# Nanobody designs against a TonB C-terminal domain-containing protein from *Stenotrophomonas*

Target sequence, numbered from its first residue: MQRIDCLQAATPSEEAEEAVQKAAYVEAIRAQVLAQWVKPYTVHRGQLCPVMIHQAPGGHVIQFKVEAPCEFEAEGMNSLERAVLASSPLPYYGFEQVFSPRIRLRFLAE

Starting nanobody, numbered sequentially along the chain, and the reference for design 1: DVQLVESGGGLVQPGGSLRLSCAASESISSFITMAWYRQGPGEQRELVAVILNTGKAVYADSVKGRFTISRDNAKNMVYLLMSNLRPEDTAVYYCNRLGGRPWGQGTQVTVSS

The two are predicted to dock like this:
Amino acid sequence: MQRIDCLQAATPSEEAEEAVQKAAYVEAIRAQVLAQWVKPYTVHRGQLCPVMIHQAPGGHVIQFKVEAPCEFEAEGMNSLERAVLASSPLPYYGFEQVFSPRIRLRFLAE
Amino acid sequence: DVQLVESGGGLVQPGGSLRLSCAASESISSFITMAWYRQGPGEQRELVAVILNTGKAVYADSVKGRFTISRDNAKNMVYLLMSNLRPEDTAVYYCNRLGGRPWGQGTQVTVSS
Repeated sequence: MQRIDCLQAATPSEEAEEAVQKAAYVEAIRAQVLAQWVKPYTVHRGQLCPVMIHQAPGGHVIQFKVEAPCEFEAEGMNSLERAVLASSPLPYYGFEQVFSPRIRLRFLAE
Repeated sequence: DVQLVESGGGLVQPGGSLRLSCAASESISSFITMAWYRQGPGEQRELVAVILNTGKAVYADSVKGRFTISRDNAKNMVYLLMSNLRPEDTAVYYCNRLGGRPWGQGTQVTVSS
């Protein structure tokens, strides 16, 4: 187990737990942003907008970036940015093990 | 600290069903997550299911399709409906929020082969 201590692969149960925690983490962030989102008239059902959220530990939003391709027009993109900023701090406590400073999400208009 | 009391465990044959309950000493309505964990003999405690305050649930692959987590914020309760139980589901089951402390005593589920 020499050198390998630094590169030790997670066991199957550790991988499974991280996957569950990560999925819950992403969903918690999505839900918090959606609770703040006032969808404008220009965003239509079925439109998809991918984003990247840059955050500090604690869930504090540093930067929001719309990633291409995004089917929302500018008003829709701006409304989503406002929602993300209003959601700061994002869920953090209980998610420390799966925290990521860069979170990519896709928002599908319903 | 939130105290947690798990109940509903027991001895069941393979293919059977059980419903676990978790009573919390404080309101869970503000908790973003509630979860069920289990610990088999000689094993580490593992995360089985998570339910968000929105009602959305996430499951470990080993239980997906067989277990259903739910929460009743008004009654301050979390549930785990387990169906099609297998011997490998034998464990002490615990509820908590993610990252939560302390743990309750848990409830033993034994699936006899």

Every structure and every statement about binding below is a computed prediction drawn from a modelled interface, not a laboratory measurement.

## 1. T33I + V58L + L98M

Binding-wise, the T33I + V58L + L98M variant was predicted to be badly impaired, so the starting design remained the reference. There, Thr33 in CDR1 lay against the target's Phe95, Val58 in CDR2 against its Val20, Ala23 and Ala24, and Leu98 in CDR3 against its Gly94 and Phe95. With the replacements, no trustworthy placement emerged. Isoleucine is bulkier than threonine and may have crowded Phe95, though the three changes cannot be separated.

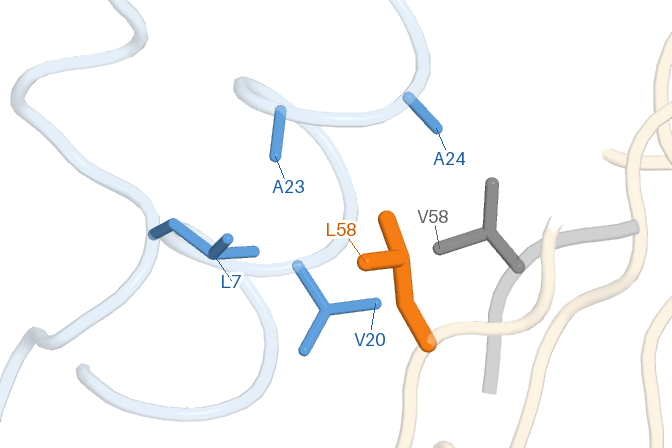
V58L in close-up, with the old side chain gray, the new one orange, and target residues including Val20, Ala23 and Ala24 blue. Here and below, any dashes link polar atoms that lie close in one sampled model; only those that persist from model to model count as bonds in the text.

## 2. T33K + L52T + V58Q

Upon T33K + L52T + V58Q, the complex with the target was predicted to form far less readily, and the reference stood. In it, CDR2 residue Leu52 covered the target's Glu27 and Ala28, Val58 sat on Val20, Ala23 and Ala24, and Thr33 touched Phe95. The model could not dock the new version reliably. A likely reason is that polar or charged side chains had replaced ones resting on largely greasy target surface.

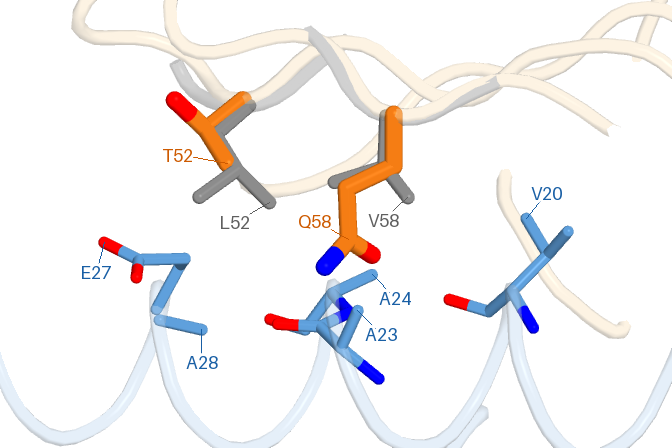
V58Q and L52T, laid onto the earlier design's pose, near the target's Val20, Ala23, Ala24, Glu27 and Ala28.

## 3. T33I + L52M + G99Q

The T33I + L52M + G99Q variant was predicted to show much weaker binding than the reference, which was kept. Before the change, Thr33 met the target's Phe95, Leu52 met Glu27 and Ala28, and Gly99 in CDR3 only grazed Gly94. Afterwards the predicted arrangement was too uncertain to read. Methionine is about as greasy as leucine, so lost greasiness at position 52 is not an obvious explanation, and the contacts offer no clear one.

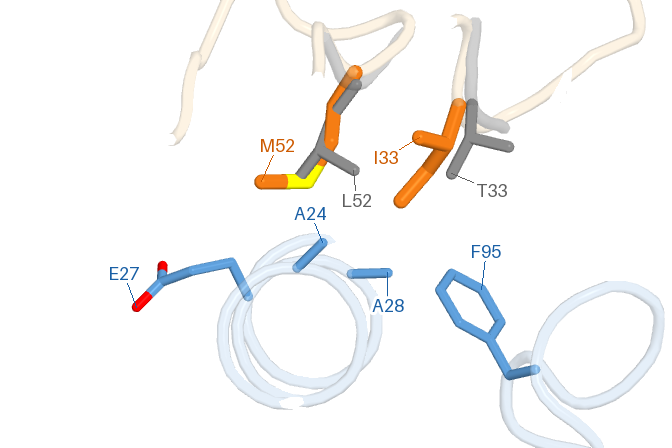
L52M and T33I beside the target's Ala24, Glu27, Ala28 and Phe95.

## 4. L52Y + L98M

Binding-wise, the L52Y + L98M variant was predicted to be severely impaired, leaving the reference in place. Leu52 had rested on the target's Glu27 and Ala28, and Leu98 on Gly94 and Phe95. Neither new side chain could be assigned dependable contacts. Tyrosine is much larger than leucine and carries a polar hydroxyl, so it may have fitted poorly at position 52, but L98M came with it and could share the blame.

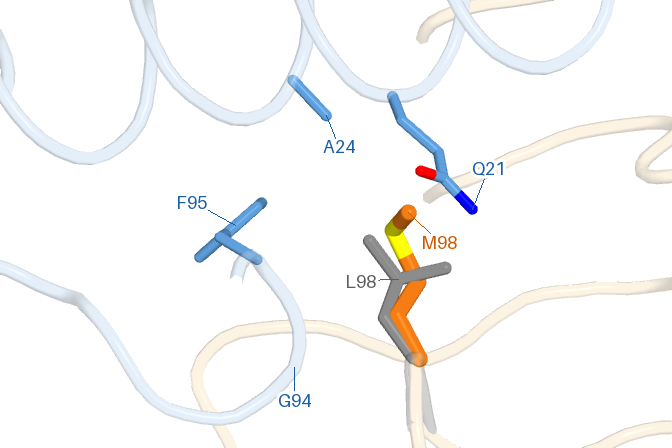
L98M, laid onto the earlier design's pose, near the target's Gln21, Ala24, Gly94 and Phe95.

## 5. I32Y + L98Y

Upon I32Y + L98Y, the complex with the target was predicted to form far less readily, so the reference did not change. Ile32 in CDR1 had packed against the target's Pro91, while Leu98 in CDR3 had covered Gly94 and Phe95. The two tyrosines gave no believable docked arrangement. Both are bulkier than the residues they replaced, and one or both may have been too large for the space available.

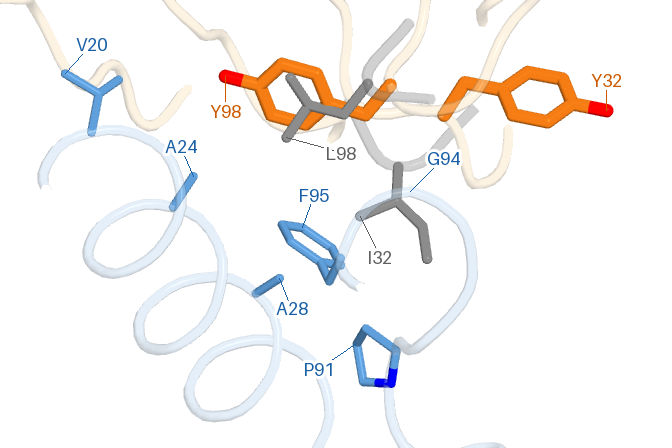
L98Y and I32Y, laid onto the earlier design's pose, around the target's Pro91, Gly94 and Phe95.

## 6. T33W + Y59M

The T33W + Y59M variant was predicted to show far weaker binding than the reference, which carried on unaltered. Thr33 had rested against the target's Phe95, and Tyr59 in CDR2 had come only lightly near Val20. With both replaced, the model lost confidence in how the chains met. Tryptophan could in principle stack on a phenylalanine, but its size may have been too much for position 33.

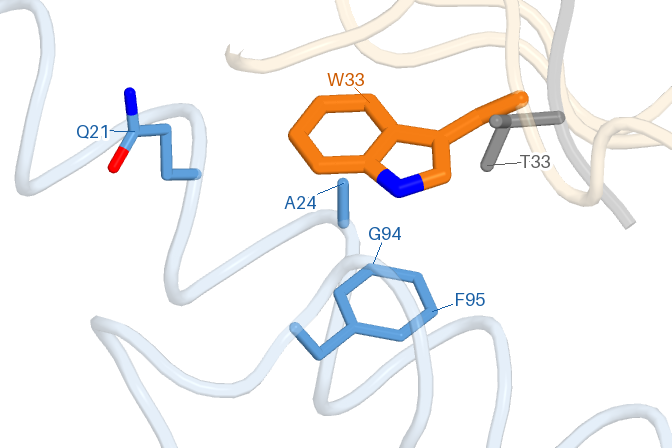
T33W near the target's Gln21, Ala24, Gly94 and Phe95.

## 7. L52M + Y59I + G99K

Binding-wise, the L52M + Y59I + G99K variant was predicted to be heavily impaired, and the reference held. Leu52 had covered the target's Glu27 and Ala28; Tyr59 and Gly99 had made only slight approaches to Val20 and Gly94. No firm interface was predicted for the new version. The contacts do not show which replacement did the damage, or why.

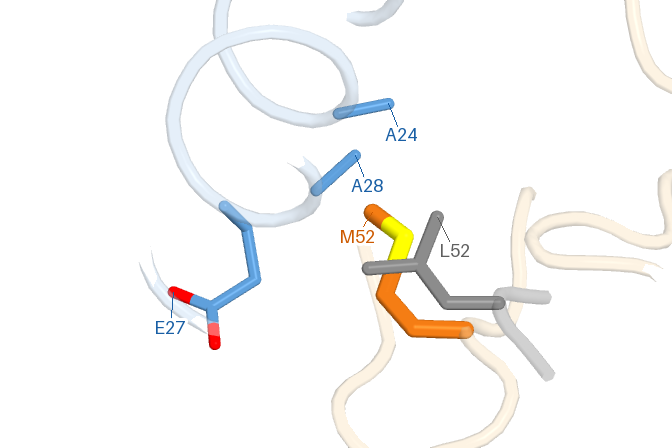
L52M beside the target's Ala24, Glu27 and Ala28.

## 8. G99N + R101K

Upon G99N + R101K, the complex with the target was predicted to form more readily, a plain gain that made this design the new reference. Gly99 had no side chain to offer; Asn99 hydrogen-bonded to the target's Gln21 and, through its side chain, to the backbone of Gly94. Neighbouring Leu98 gained contact with Gln21 but gave up Gly94. Residue 101, also in CDR3, had no steady target contact before or after. The new polar side chain probably helped by pairing with polar groups on the target, though R101K was not tested separately.

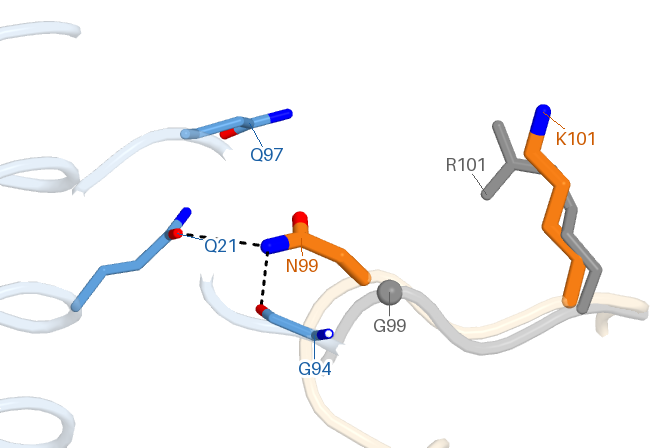
G99N and R101K near the target's Gln21, Gly94 and Gln97.

## 9. I32L + L52Y + N99G

The I32L + L52Y + N99G variant was predicted to show much weaker binding than the reference, so Asn99 and Lys101 were retained. In the reference, Ile32 lay on the target's Pro91 and Phe95, Leu52 on Glu27 and Ala28, and Asn99 held its bonds to Gln21 and Gly94. The altered version had no dependable pose. Glycine cannot make the side-chain hydrogen bonds of asparagine, which may have contributed alongside the other two changes.

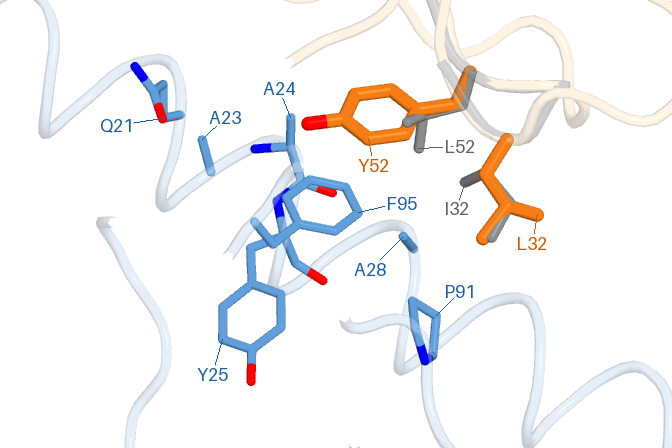
L52Y and I32L, laid onto the earlier design's pose, near the target's Ala24, Ala28, Pro91 and Phe95.

## 10. I32F + V50W + V58E

Binding-wise, the I32F + V50W + V58E variant was predicted to be gravely impaired, and the reference was kept. Ile32 had touched the target's Pro91 and Phe95, Val50 in CDR2 had touched Ala24, and Val58 had covered Val20, Ala23 and Ala24. After replacement, the interface could not be modelled with confidence. Glutamate would bring a negative charge to the greasy patch under position 58, a plausible fault, although two large aromatic residues arrived with it.

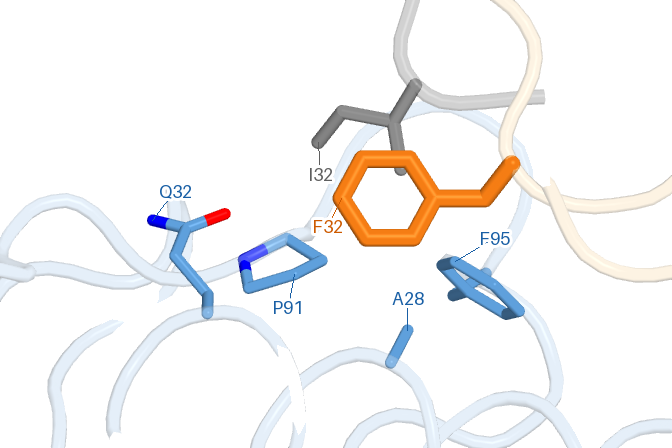
I32F beside the target's Ala28, Gln32, Pro91 and Phe95.

## 11. V58Y + L98R + N99L

Upon V58Y + L98R + N99L, the complex with the target was predicted to form far less readily, and the reference persisted. Val58 had met the target's Val20, Ala23 and Ala24; Leu98 had met Gln21 and Phe95; Asn99 had bonded to Gln21 and the Gly94 backbone. None of these contacts could be confirmed in the new version. Leucine at 99 has no polar group with which to replace asparagine's hydrogen bonds, a probable but unisolated cost.

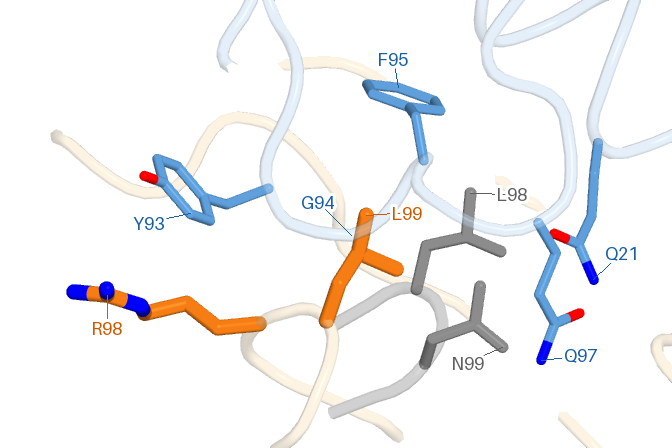
N99L and L98R, laid onto the earlier design's pose, near the target's Gln21, Gly94, Phe95 and Gln97.

## 12. S30R + T33A + V58F

The S30R + T33A + V58F variant was predicted to show much stronger binding than the reference, and it took over that role. Phe58 covered the target's Ala23, Ala24 and Glu27, whereas Val58 had covered Val20, Ala23 and Ala24. Ala33 still touched Phe95 despite being smaller than threonine. Leu98 regained Gly94, while Val50 lost Ala24. Residue 30, in CDR1, made no steady contact either way. Phenylalanine's larger greasy surface may explain part of the gain, but the three replacements were not separated.

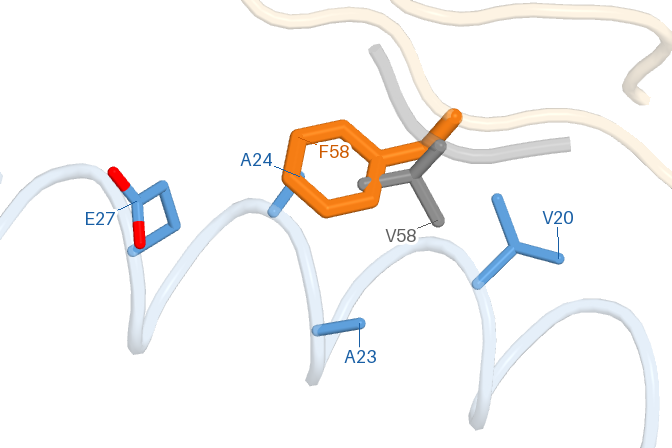
V58F near the target's Val20, Ala23, Ala24 and Glu27.

## 13. L52T + K56Y

Binding-wise, the L52T + K56Y variant was predicted to be strongly impaired, so the reference, now with Arg30, Ala33, Phe58, Asn99 and Lys101, was unchanged. Leu52 had rested on the target's Glu27 and Ala28, and Lys56, also in CDR2, on Glu27. The replacements left no reliable pose. Tyrosine lacks the positive charge that lysine presents to Glu27, and threonine is smaller and less greasy than leucine; either loss could have mattered.

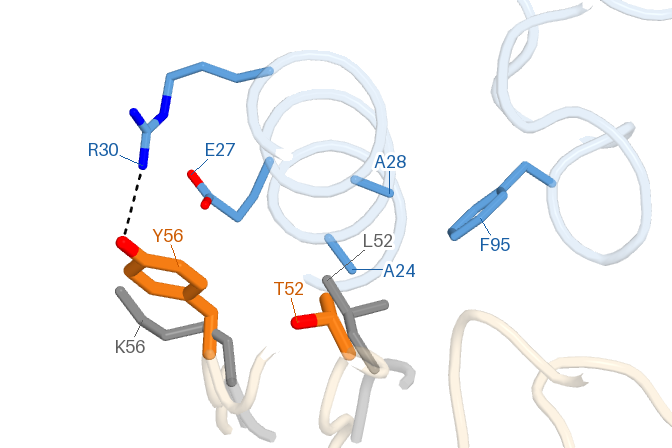
L52T and K56Y near the target's Ala24, Glu27 and Ala28.

## 14. A33M + F58A

Upon A33M + F58A, the complex with the target was predicted to form far less readily, and the reference remained. Ala33 had touched the target's Phe95, and Phe58 had spread over Ala23, Ala24 and Glu27. The model found no secure arrangement for the pair of replacements. Alanine is far smaller than phenylalanine and probably left much of that surface uncovered, although the bulkier Met33 may also have interfered.

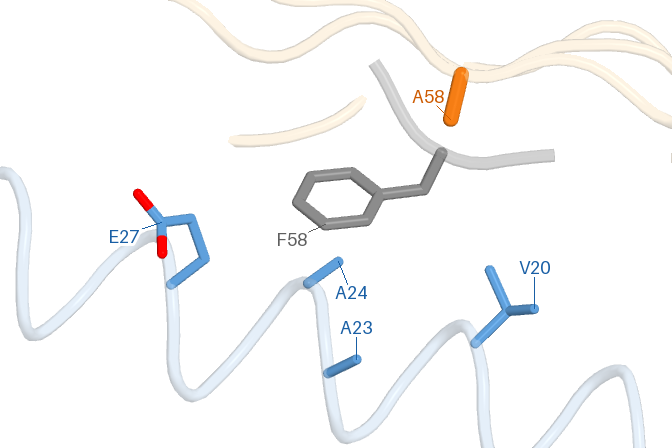
F58A near the target's Val20, Ala23, Ala24 and Glu27.

## 15. I32L + Y59I

The I32L + Y59I variant was predicted to show weaker binding than the reference, by a plain margin, and was not adopted. Here the pose could be read. Leu32 kept the contacts of Ile32 with the target's Pro91 and Phe95, and Ile59 stayed as marginal near Val20 as Tyr59 had been. The losses were elsewhere: Ala33 no longer met Phe95, and Leu98 no longer met Gly94. Leucine's different shape may have disturbed these contacts, but Y59I could have contributed.

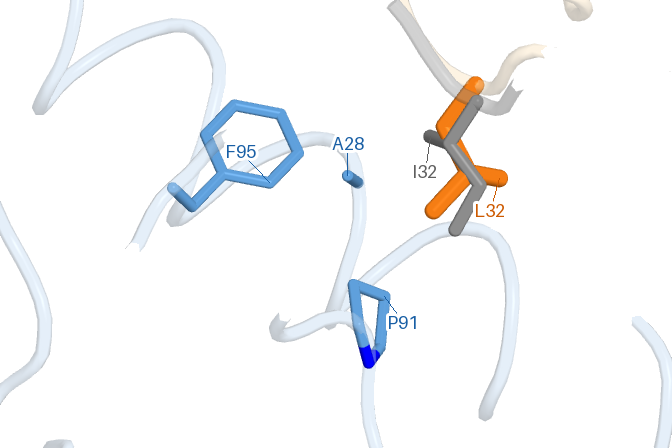
I32L beside the target's Ala28, Pro91 and Phe95.

## 16. K56Y + N99T

Binding-wise, the K56Y + N99T variant was predicted to be profoundly impaired, and the reference stayed. Tyr56 still touched the target's Glu27. Thr99 kept a hydrogen bond to the Gly94 backbone and gained one to Glu96, plus contact with Gln97, but lost the bond to Gln21. Leu98 also came away from Gln21. The new contacts evidently did not compensate in the prediction; losing lysine's positive charge near Glu27 may be another part of the cost.

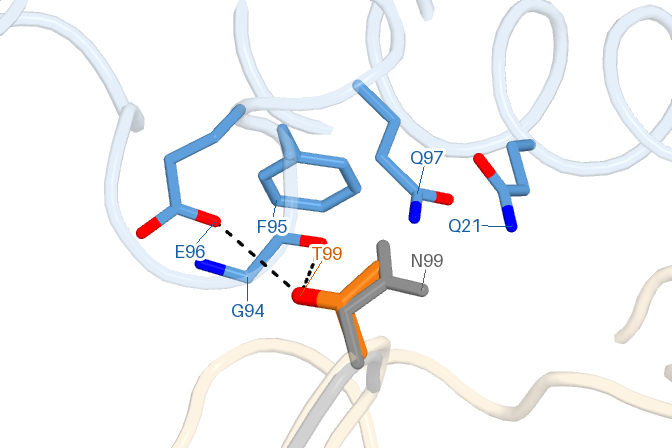
N99T near the target's Gln21, Gly94, Glu96 and Gln97.

## 17. I32L + F58Y + L98E

Upon I32L + F58Y + L98E, the complex with the target was predicted to form far less readily, so the reference was retained. Ile32 had packed on the target's Pro91 and Phe95, Phe58 on Ala23, Ala24 and Glu27, and Leu98 on Gln21, Gly94 and Phe95. No dependable pose replaced these contacts. Glutamate puts a negative charge where a greasy leucine had met Phe95, a likely problem, but the effect of F58Y remains unresolved.

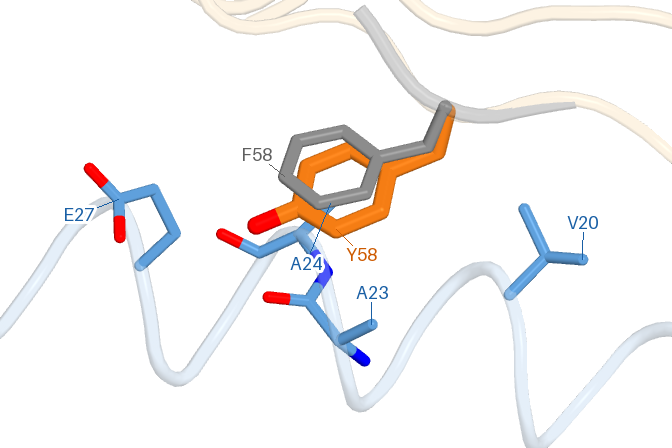
F58Y, laid onto the earlier design's pose, near the target's Val20, Ala23, Ala24 and Glu27.

## The overall best and what this target wants

The best prediction was design 12, far ahead of the start and carrying S30R, T33A, V58F, G99N and R101K: DVQLVESGGGLVQPGGSLRLSCAASESISRFIAMAWYRQGPGEQRELVAVILNTGKAFYADSVKGRFTISRDNAKNMVYLLMSNLRPEDTAVYYCNRLNGKPWGQGTQVTVSS

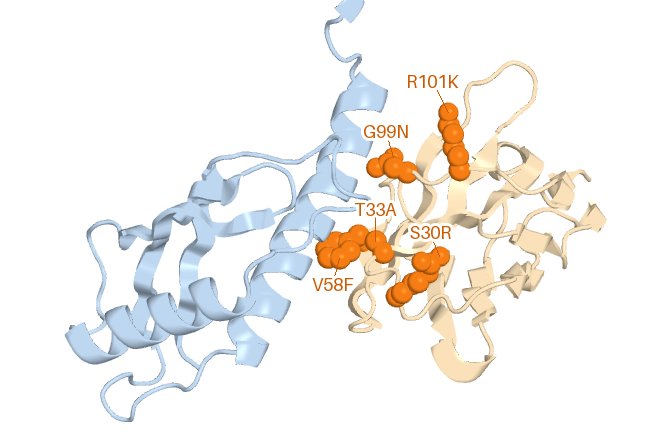
The whole final complex, with the target pale blue, the binder pale orange, and side chains that differ from the start as orange spheres.

The predictions favor a mostly greasy binder surface with a few well-placed polar contacts. In CDR2, Leu52 covers the target's Glu27 and Ala28; threonine, methionine and tyrosine all accompanied large losses there. Position 58 favors phenylalanine over Ala23, Ala24 and Glu27, while the polar, charged, smaller and other replacements tried, even tyrosine, appeared only in failed combinations. Lys56 suits the acidic Glu27, and both designs with tyrosine there fared far worse. Framework residue Leu47, never varied, adds contact with Glu17, Val20 and Gln21, including a hydrogen bond from its backbone to Glu17.

In CDR1, Ile32 is best kept against Pro91 and Phe95, since leucine, phenylalanine and tyrosine never accompanied a gain. Position 33 favors a small residue: alanine was in the best design, while isoleucine, lysine, tryptophan and methionine were all in poor ones. In CDR3, Leu98 should stay greasy, though methionine's failures show that greasiness alone may not suffice. Asn99 is favored for bonding to both Gln21 and the Gly94 backbone.

The things to avoid are charge at positions 58 and 98, bulk at 33, and loss of the Gln21 bond at 99. Every design combined replacements, so these are patterns to test one change at a time, not proven single-residue effects.